# Fitting a nanobody to a Calx-beta domain-containing protein

An isoleucine on a beta strand is the landmark of this site, touched by all three of the starting nanobody's binding loops (CDRs). It belongs to the target, a Calx-beta domain-containing protein from a Gemmatimonadaceae bacterium. All structures and outcomes here are computed predictions, with no affinity measurements behind them.

Target sequence: MEISATQLAAGSQMYSVTYSVTATGEADVTSVEYTDASGDAISLSDVSLPWELTFIASGGATVALTAEGTVDGKLLIEYTASDSAGSNRSSNRSCTR

Starting nanobody: QVQLQESGGGLVQTGGSLRLSCKASGRDFSSLAMAWSRQAPGKQREFVASIGSKGDSAYYSGSVKGRFTVSRDNAKETVYLQMNDLKPEDSAVYYCAASEVTRYDTGIKSYFYWGRGTQVTVSS

Computed backbone of the complex, before any changes:
């Protein structure tokens, strides 16, 4: 399941970007793919939950998050991007068995 | 609360080098994402470089890539910006920034902290 690529507002502001993958049951997350501050796709295998990553990016950066695996319960993927002026953008997806 | 104190600024000639430091206190430094920004007179503050909380991911603006290096020392609670091959257009006040995230039942919220800045002046 995935959160589609989204470009943060261009400009001089910076964003705090947090990706997270969590579950409320047993989950086997075989891969996580995310877009880093440079715009590169990064792929991780066999990810232990909870998983979280925070980095600071410039205005205009792209955020994207994908997780693959199975869950017995709820699997939640999420990003939050907060700019230095207090504006926020977030998205999440969940799947349940 | 996170408190940030920059140091290492000064006057340097074109082609020279400086190393900026930013000491962080007040929170677990190893959980913070850190960044440098700068602001020249009459310009908007611009992103320079960032380094993730684990220290294994560094990102640079195009104008400084290849000349500047960001690093961190978690034991000293300090982030560094090594600036090489300095140019007059690099003259600015350089600000250290930190991002702290807090997880609530309703979602994730992040907080930015800023230092007071340190002046870098590059003469021709």
């Amino acid at each position: 399941m995935e959160i589609s690529a989204t470009q943060l507002a261009a400009g001089s502001q910076m964003y705090s970007v947090t990706y997270s993958v969590t579950a409320t049951g047993e989950a086997d997350v075989t891969s996580v793919e995310y877009t880093d501050a440079s715009g590169d796709a990064i792929s991780l295998s066999d990810v232990s939950l909870p998983w979280e990553l925070t980095f600071i990016a410039s205005g205009g950066a792209t955020v994207a998050l994908t997780a693959e695996g199975t869950v017995d319960g709820k699997l939640l993927i999420e990003y939050t991007a907060s700019d230095s002026a207090g504006s926020n953008r977030s998205s999440n997806r969940s799947c349940t068995r | 609360q996170v408190q940030l104190q920059e140091s290492g600024g000064g006057l340097v000639q074109t082609g020279g080098s400086l190393r900026l430091s930013c000491k962080a206190s007040g929170r677990d430094f190893s959980s913070l994402a850190m960044a440098w920004s700068r602001q020249a007179p009459g310009k908007q503050r611009e992103f320079v470089a960032s380094i993730g909380s684990k220290g294994d991911s560094a990102y640079y603006s195009g104008s400084v890539k290849g000349r500047f290096t960001v690093s961190r020392d978690n034991a000293k609670e300090t982030v560094y910006l090594q600036m090489n091959d300095l140019k007059p257009e690099d003259s600015a006040v350089y600000y250290c920034a930190a991002s702290e995230v807090t997880r609530y039942d309703t979602g994730i919220k992040s907080y930015f902290y800023w230092g007071r800045g340190t002046q870098v002046t590059v003469s021709s």

Numbering is sequential along each chain and follows no antibody scheme. The landmark is target Ile56, at the end of a largely strand-bound stretch from Trp51 onward. Mutations are always in the binder, and target residues are identified as such. Each round mutates the running best and is compared with it, and only improvements carry forward.

Round 1. Ser50 in CDR2 rests against target Ile56 and hydrogen-bonds to its backbone. How does S50D look for binding? Prediction: poor; binding deteriorates. No reliable pose emerges. Aspartate may be costly to bury here, and it cannot donate a hydrogen bond as a hydroxyl can.

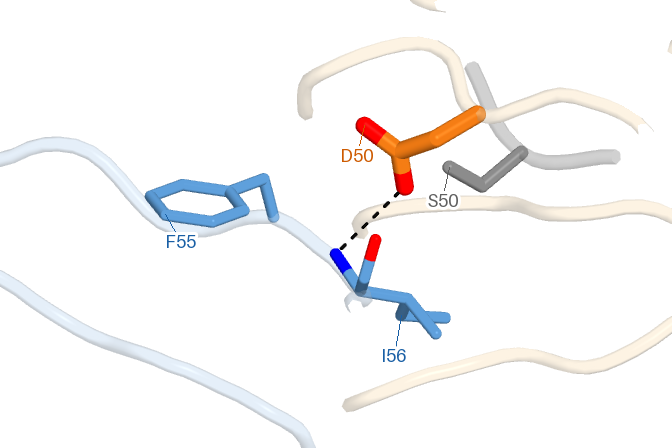
S50D beside target Phe55 and Ile56, with the old side chain gray, the new one orange and target residues blue. Throughout, dashed lines are the polar contacts of just the one model drawn; the text counts only contacts that most of the models share.

Round 2. Ser57 in CDR2 has no lasting contact with the target. True or false: S57R would boost affinity? Prediction: true, affinity goes up. Arg57 reaches target Ile42, probably because its long side chain spans a gap that serine cannot. S57R joins the running best.

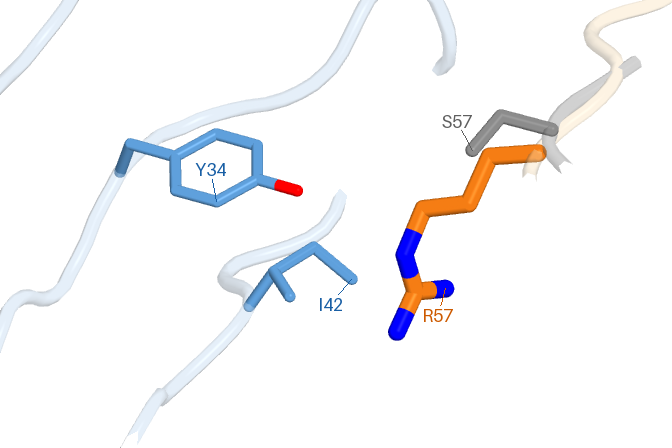
S57R beside target Tyr34 and Ile42.

Round 3. Ser53 in CDR2 shares a backbone-to-backbone hydrogen bond with target Thr54. Is the S53N variant expected to keep, gain or lose binding? Prediction: likely to keep it. Asn53 retains the bond, which needs no particular side chain, and also leans on target Thr54, apparently to little effect. The running best stands.

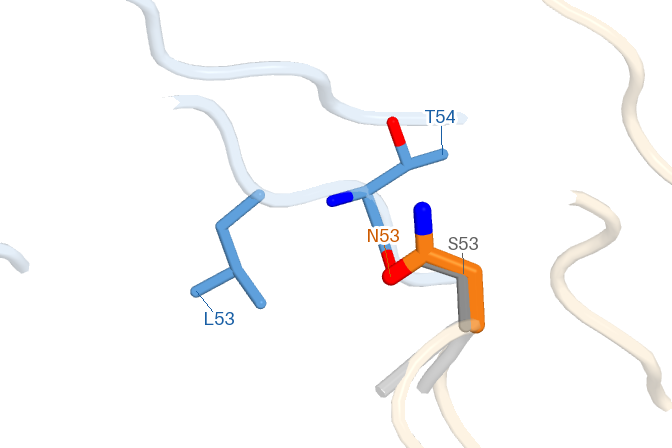
S53N near target Leu53 and Thr54.

Round 4. In CDR3, Ala98 grazes target Ile56, Val101 lies against target Thr54, and Arg103 forms a salt bridge with target Glu52. What does A98V/V101L/R103N do to binding? Prediction: it weakens binding greatly. The binder cannot be placed reliably. Added bulk or the missing positive charge could be responsible, but their effects cannot be separated.

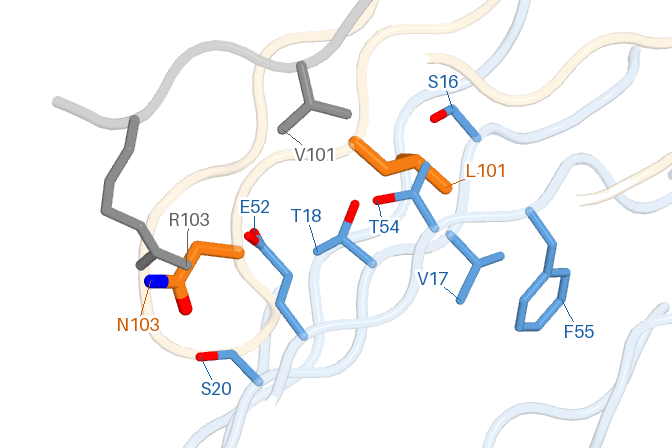
V101L and R103N, overlaid on the earlier pose, near target Thr18, Glu52 and Thr54.

Round 5. Ser53 pairs with the backbone of target Thr54, while Arg57 touches target Ile42. How would you characterise the impact of S53G/R57H on the bound state? Prediction: it is destabilised. Neither new residue holds a steady contact, and framework Gln44 leaves target Ser12. Glycine may loosen the loop, and histidine may lack arginine's reach.

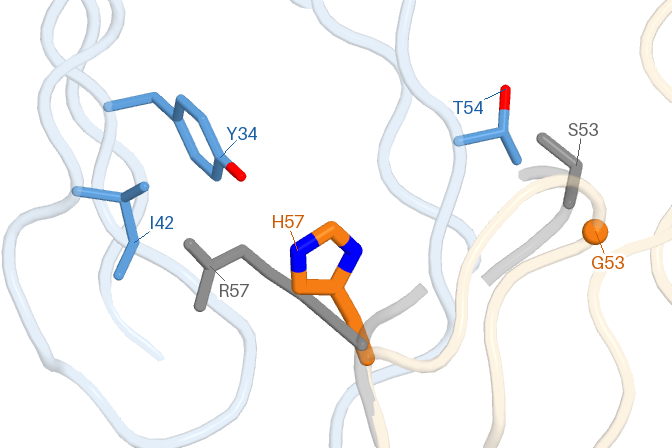
S53G and R57H with target Tyr34, Ile42 and Thr54.

Round 6. Ala35 in CDR1 touches target Met14 and Ile56, and Tyr59 in CDR2 meets target Asp36, Ala37 and Phe55. Phe112 in CDR3 nestles among target Met14, Tyr15, Ser16, Ile56, Asp83 and Ser84. Is A35W/Y59T/F112S an upgrade? Prediction: no, a large downgrade. No dependable pose remains. Removing two aromatic rings plausibly strips away packing, while tryptophan may overcrowd alanine's space.

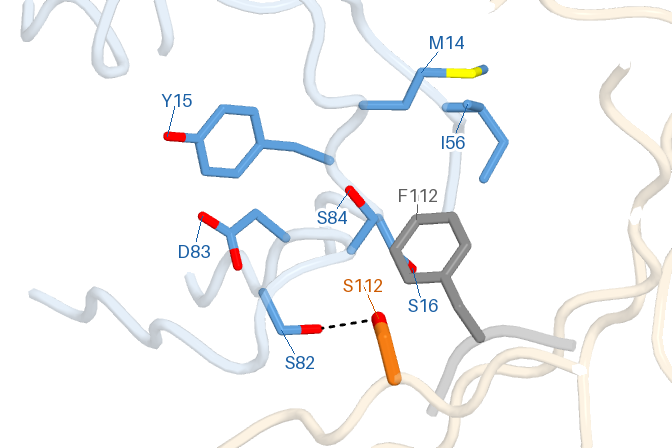
F112S among target Met14, Tyr15, Ile56 and Asp83.

Round 7. Phe112 occupies that same pocket, between target Met14, Ile56 and Asp83. How does F112T alone look for binding? Prediction: very poor; binding deteriorates sharply. The binder's placement becomes uncertain. A short, branched threonine probably cannot cover the surface that the flat ring buries.

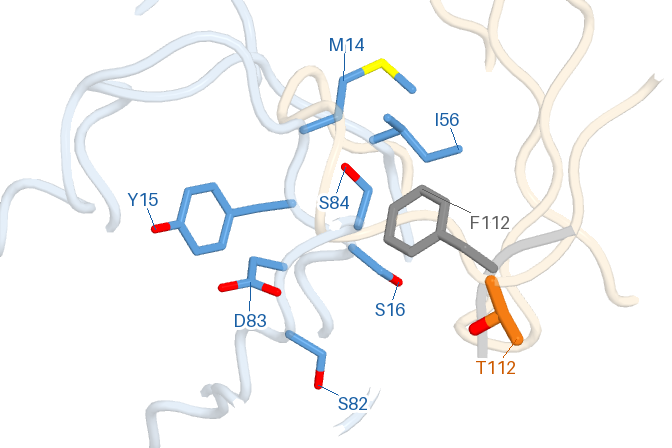
F112T, overlaid on the earlier pose, among target Met14, Ile56 and Asp83.

Round 8. Ser99 in CDR3 hydrogen-bonds to target Ser16 and touches target Ile56. True or false: S99R would boost affinity? Prediction: false; affinity falls steeply. There is no trustworthy pose to inspect, but a long, charged side chain probably cannot fit where serine sits so close to the strands.

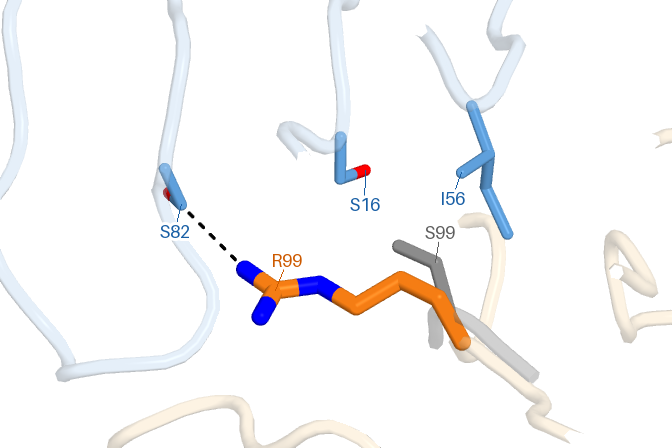
S99R beside target Ser16, Ile56 and Ser82.

Round 9. Ser110 in CDR3 hydrogen-bonds to target Ser82, beside the pocket holding Phe112. Is S110I/F112W expected to keep, gain or lose binding? Prediction: likely to keep it. Ile110 trades the bond for packing against target Ser16, Thr80 and Ser82. Trp112 keeps the pocket contacts and bonds to the backbone of target Asp83. Binder Gln44, Ser99 and Ile108 each lose a contact, so gains and losses may cancel. The pair is set aside.

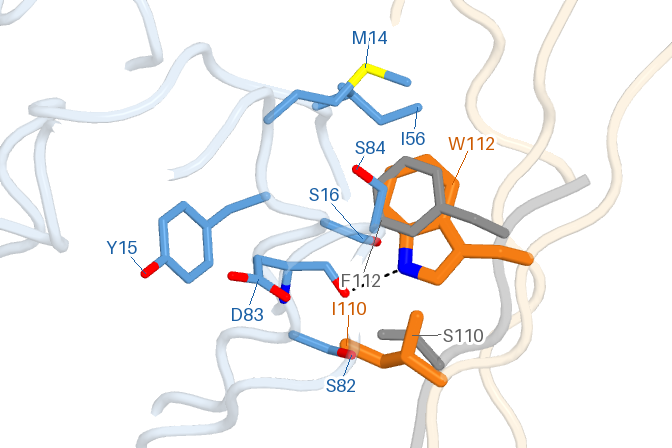
S110I and F112W with target Ser16, Ser82 and Asp83.

Round 10. Ser53 bonds to the backbone of target Thr54, Lys54 brushes target Glu52 and Leu53, and Ser110 bonds to target Ser82. What does S53N/K54P/S110I do to binding? Prediction: nothing notable; binding holds steady. Asn53 keeps the backbone bond, Pro54 meets target Leu53, and Ile110 packs as in round 9. Contacts lost by binder Ala33 and Phe112 may offset the additions. Nothing carries forward.

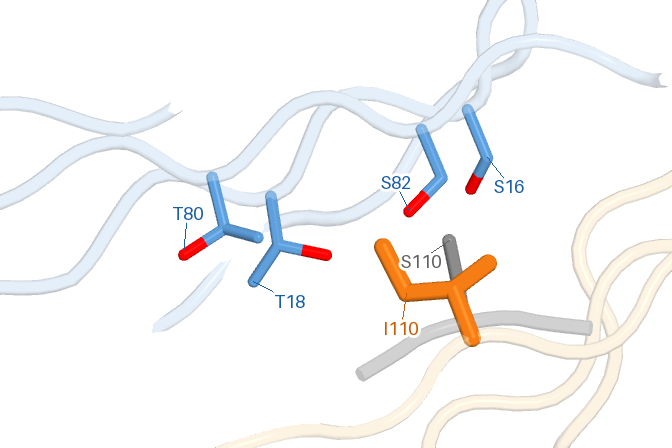
S110I near target Ser16, Thr18, Thr80 and Ser82.

Round 11. Ser99 still bonds to target Ser16 next to target Ile56. How would you characterise the impact of S99F on the bound state? Prediction: it is strongly destabilised. No convincing pose is found. Phenylalanine and arginine fare alike despite different chemistry, suggesting that this position needs small size, a hydroxyl, or both.

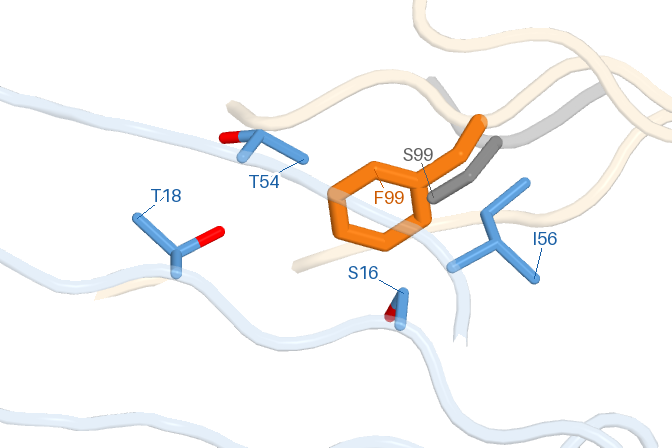
S99F near target Ser16, Thr18, Thr54 and Ile56.

Round 12. Phe112 contacts target Met14, Tyr15, Ser16, Ile56, Asp83 and Ser84. Is F112W by itself an upgrade? Prediction: yes, an upgrade. Trp112 keeps those neighbours and hydrogen-bonds to the backbone at target Ser82 and Asp83, although binder Ala33 and Arg57 lose some packing. The indole seems to suit the pocket by combining a broad ring with a hydrogen-bond donor. F112W carries forward, and S110I probably masks its benefit in round 9.

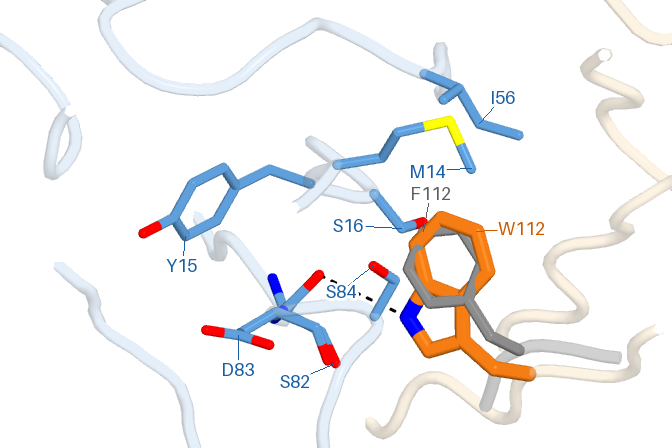
F112W among target Met14, Ile56, Ser82 and Asp83.

Round 13. Gly55 in CDR2 has no stable contact, and Ser110 now only skims target Ser16, Ser82 and Ser87. How does G55Y/S110A look for binding? Prediction: promising; binding improves. Tyr55 lies against target Leu44 and Leu53 and hydrogen-bonds to target Trp51, while Ala110 makes only glancing contact. Binder Ala33 regains its packing, and Lys54 bonds to the backbone of target Glu52. Covering the leucines is a plausible cause, though neither mutation is tested alone. Both carry forward.

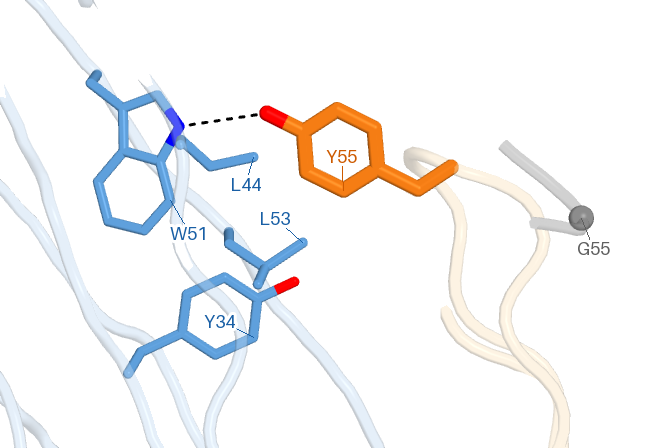
G55Y near target Leu44, Trp51 and Leu53, with the old binder overlaid on the new pose.

Round 14. Ser50 bonds to the backbone of target Ile56, Gly52 grazes target Thr54, and Tyr55 engages target Leu44, Trp51 and Leu53. True or false: S50K/G52R/Y55V would boost affinity? Prediction: false; affinity drops greatly. The complex has no dependable arrangement. Two long cations may crowd the target strand, while valine lacks tyrosine's reach and hydroxyl.

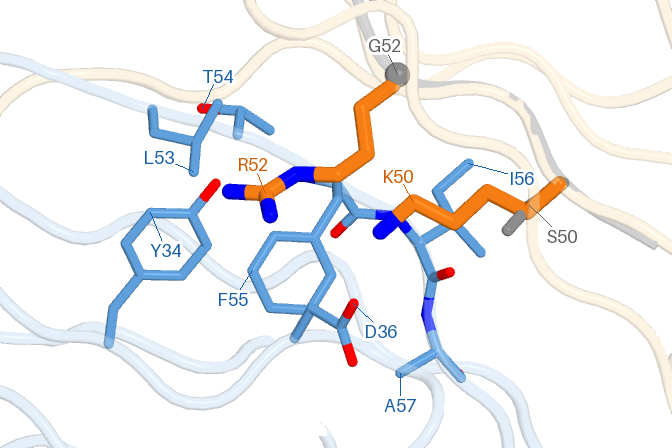
S50K and G52R, overlaid on the earlier pose, near target Thr54, Phe55 and Ile56.

Round 15. Gly52 lightly touches target Thr54, while Lys54 bonds to the backbone of target Glu52 and rests on target Leu53. Is G52D/K54F expected to keep, gain or lose binding? Prediction: likely to keep it. Asp52 meets target Leu53 and Phe55, and binder Ser53 gains bonds to target Thr54, but Phe54 scarcely engages. This looks like an even trade, and the running best stands.

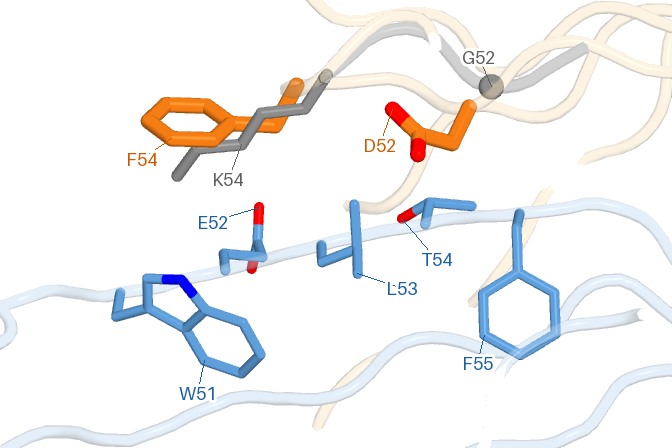
G52D and K54F along target Trp51 through Phe55.

Round 16. Ala110 only brushes target Ser16 and Ser82. What does A110P do to binding? Prediction: it weakens binding. Pro110 settles against target Thr80 and Ser82, and binder Ser53 gains bonds to target Thr54. However, Ala35 leaves target Met14 and Gln44 leaves target Ser12. These mixed changes do not clearly explain the decline.

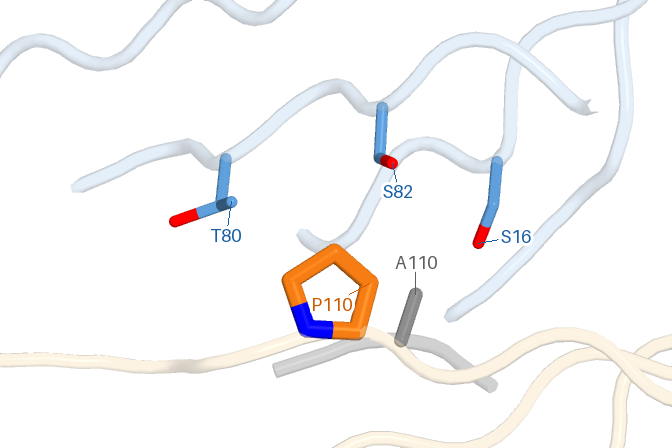
A110P beside target Ser16, Thr80 and Ser82.

Round 17. In the running best, Arg57 touches target Ile42 and Tyr59 covers target Asp36, Ala37 and Ser38. How would you characterise the impact of R57L/Y59I on the bound state? Prediction: it is destabilised. Leu57 meets target Asp36 and Phe55, and Ile59 meets target Ala37 and Phe55. Neither reaches target Ile42 or Ser38. This partly polar patch may prefer longer side chains with polar tips.

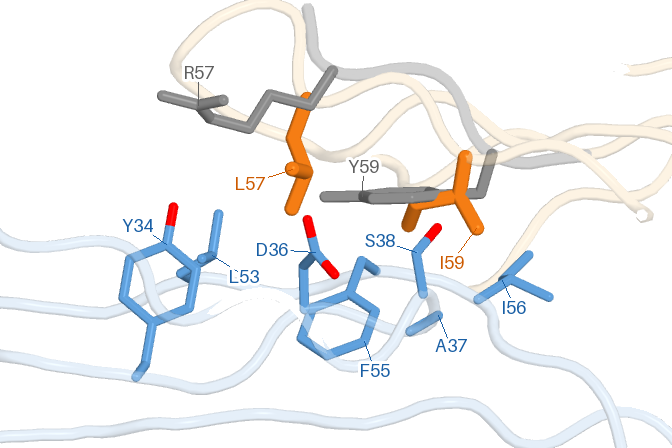
R57L and Y59I near target Asp36, Ala37, Ser38 and Phe55.

Round 18. Gly52 and Ser53 both skim target Thr54, and Ala110 skims target Ser16 and Ser82. Is G52T/S53N/A110P an upgrade? Prediction: yes, an upgrade. Thr52 fits against target Leu53 and Phe55. Asn53 touches target Leu53 and Thr54, bonding to the latter's backbone, and Pro110 meets target Thr80 and Ser82. Elsewhere some packing is lost, but Ser37 reaches target Met14, Val101 reaches target Thr18, and Tyr59 bonds to target Asp36. Since S53N and A110P bring no gain alone in earlier designs, Thr52 or the combination probably accounts for the improvement. All three carry forward.

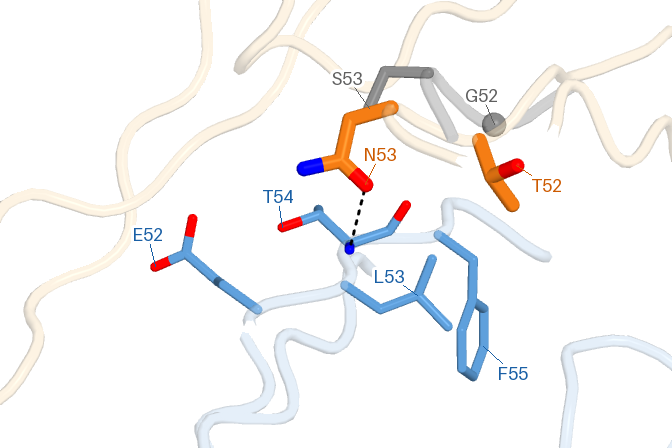
G52T and S53N along target Glu52 through Phe55.

Round 19. Thr52 sits against target Leu53 and Phe55. How does T52S look for binding? Prediction: poor; binding deteriorates. Ser52 touches only target Phe55. Binder Ser37 also parts from target Met14, and Tyr59 loses its bond to target Asp36. The side chains differ by one methyl group, which likely supplies the packing against target Leu53. Thr52 stays.

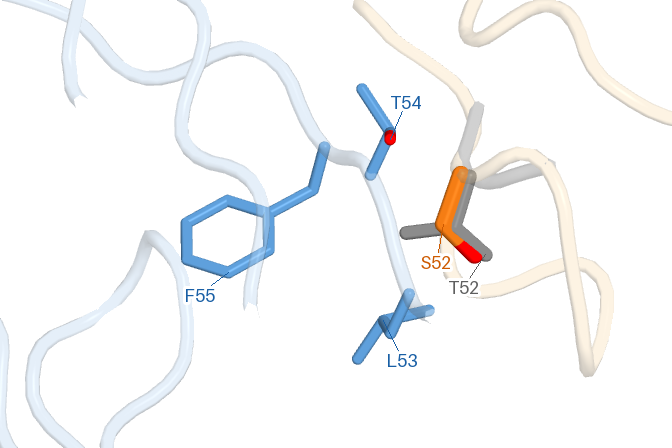
T52S beside target Leu53, Thr54 and Phe55.

The overall best is the round 18 design, which carries G52T/S53N/G55Y/S57R/A110P/F112W. It is predicted to bind far better than the starting nanobody, with a confidently modelled interface.

Final nanobody: QVQLQESGGGLVQTGGSLRLSCKASGRDFSSLAMAWSRQAPGKQREFVASITNKYDRAYYSGSVKGRFTVSRDNAKETVYLQMNDLKPEDSAVYYCAASEVTRYDTGIKPYWYWGRGTQVTVSS

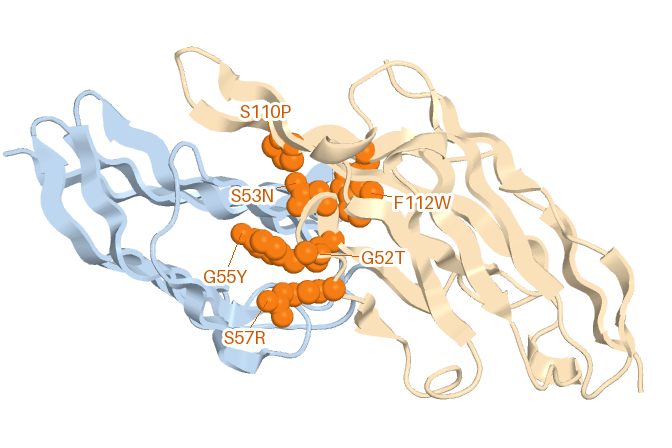
The final complex, with the target pale blue, the binder pale orange and side chains that differ from the start as orange spheres.

The predictions favor a binder that surrounds target Ile56 with small residues and one large aromatic. Binder Ala33 and Ala35 pack closely, while Ser50 and Ser99 combine compactness with hydrogen bonds. Position 112 does best with tryptophan, which fills the pocket beside target Met14 and bonds to target Ser82.

Along CDR2, they favor threonine at 52 against target Leu53 and Phe55, and backbone pairing between position 53 and target Thr54. Longer side chains with polar tips extend the final interface: Tyr55 covers target Leu44 and Leu53, Arg57 now bonds to target Tyr34, and Tyr59 bonds to target Asp36. Proline at 110 is supported only in combination.

They disfavor aspartate at binder position 50, bulky residues at 99, small polar residues at 112, and aliphatic replacements at 57 and 59 together. Extra contacts alone do not ensure better predicted binding, because a gain in one loop often comes with a loss elsewhere.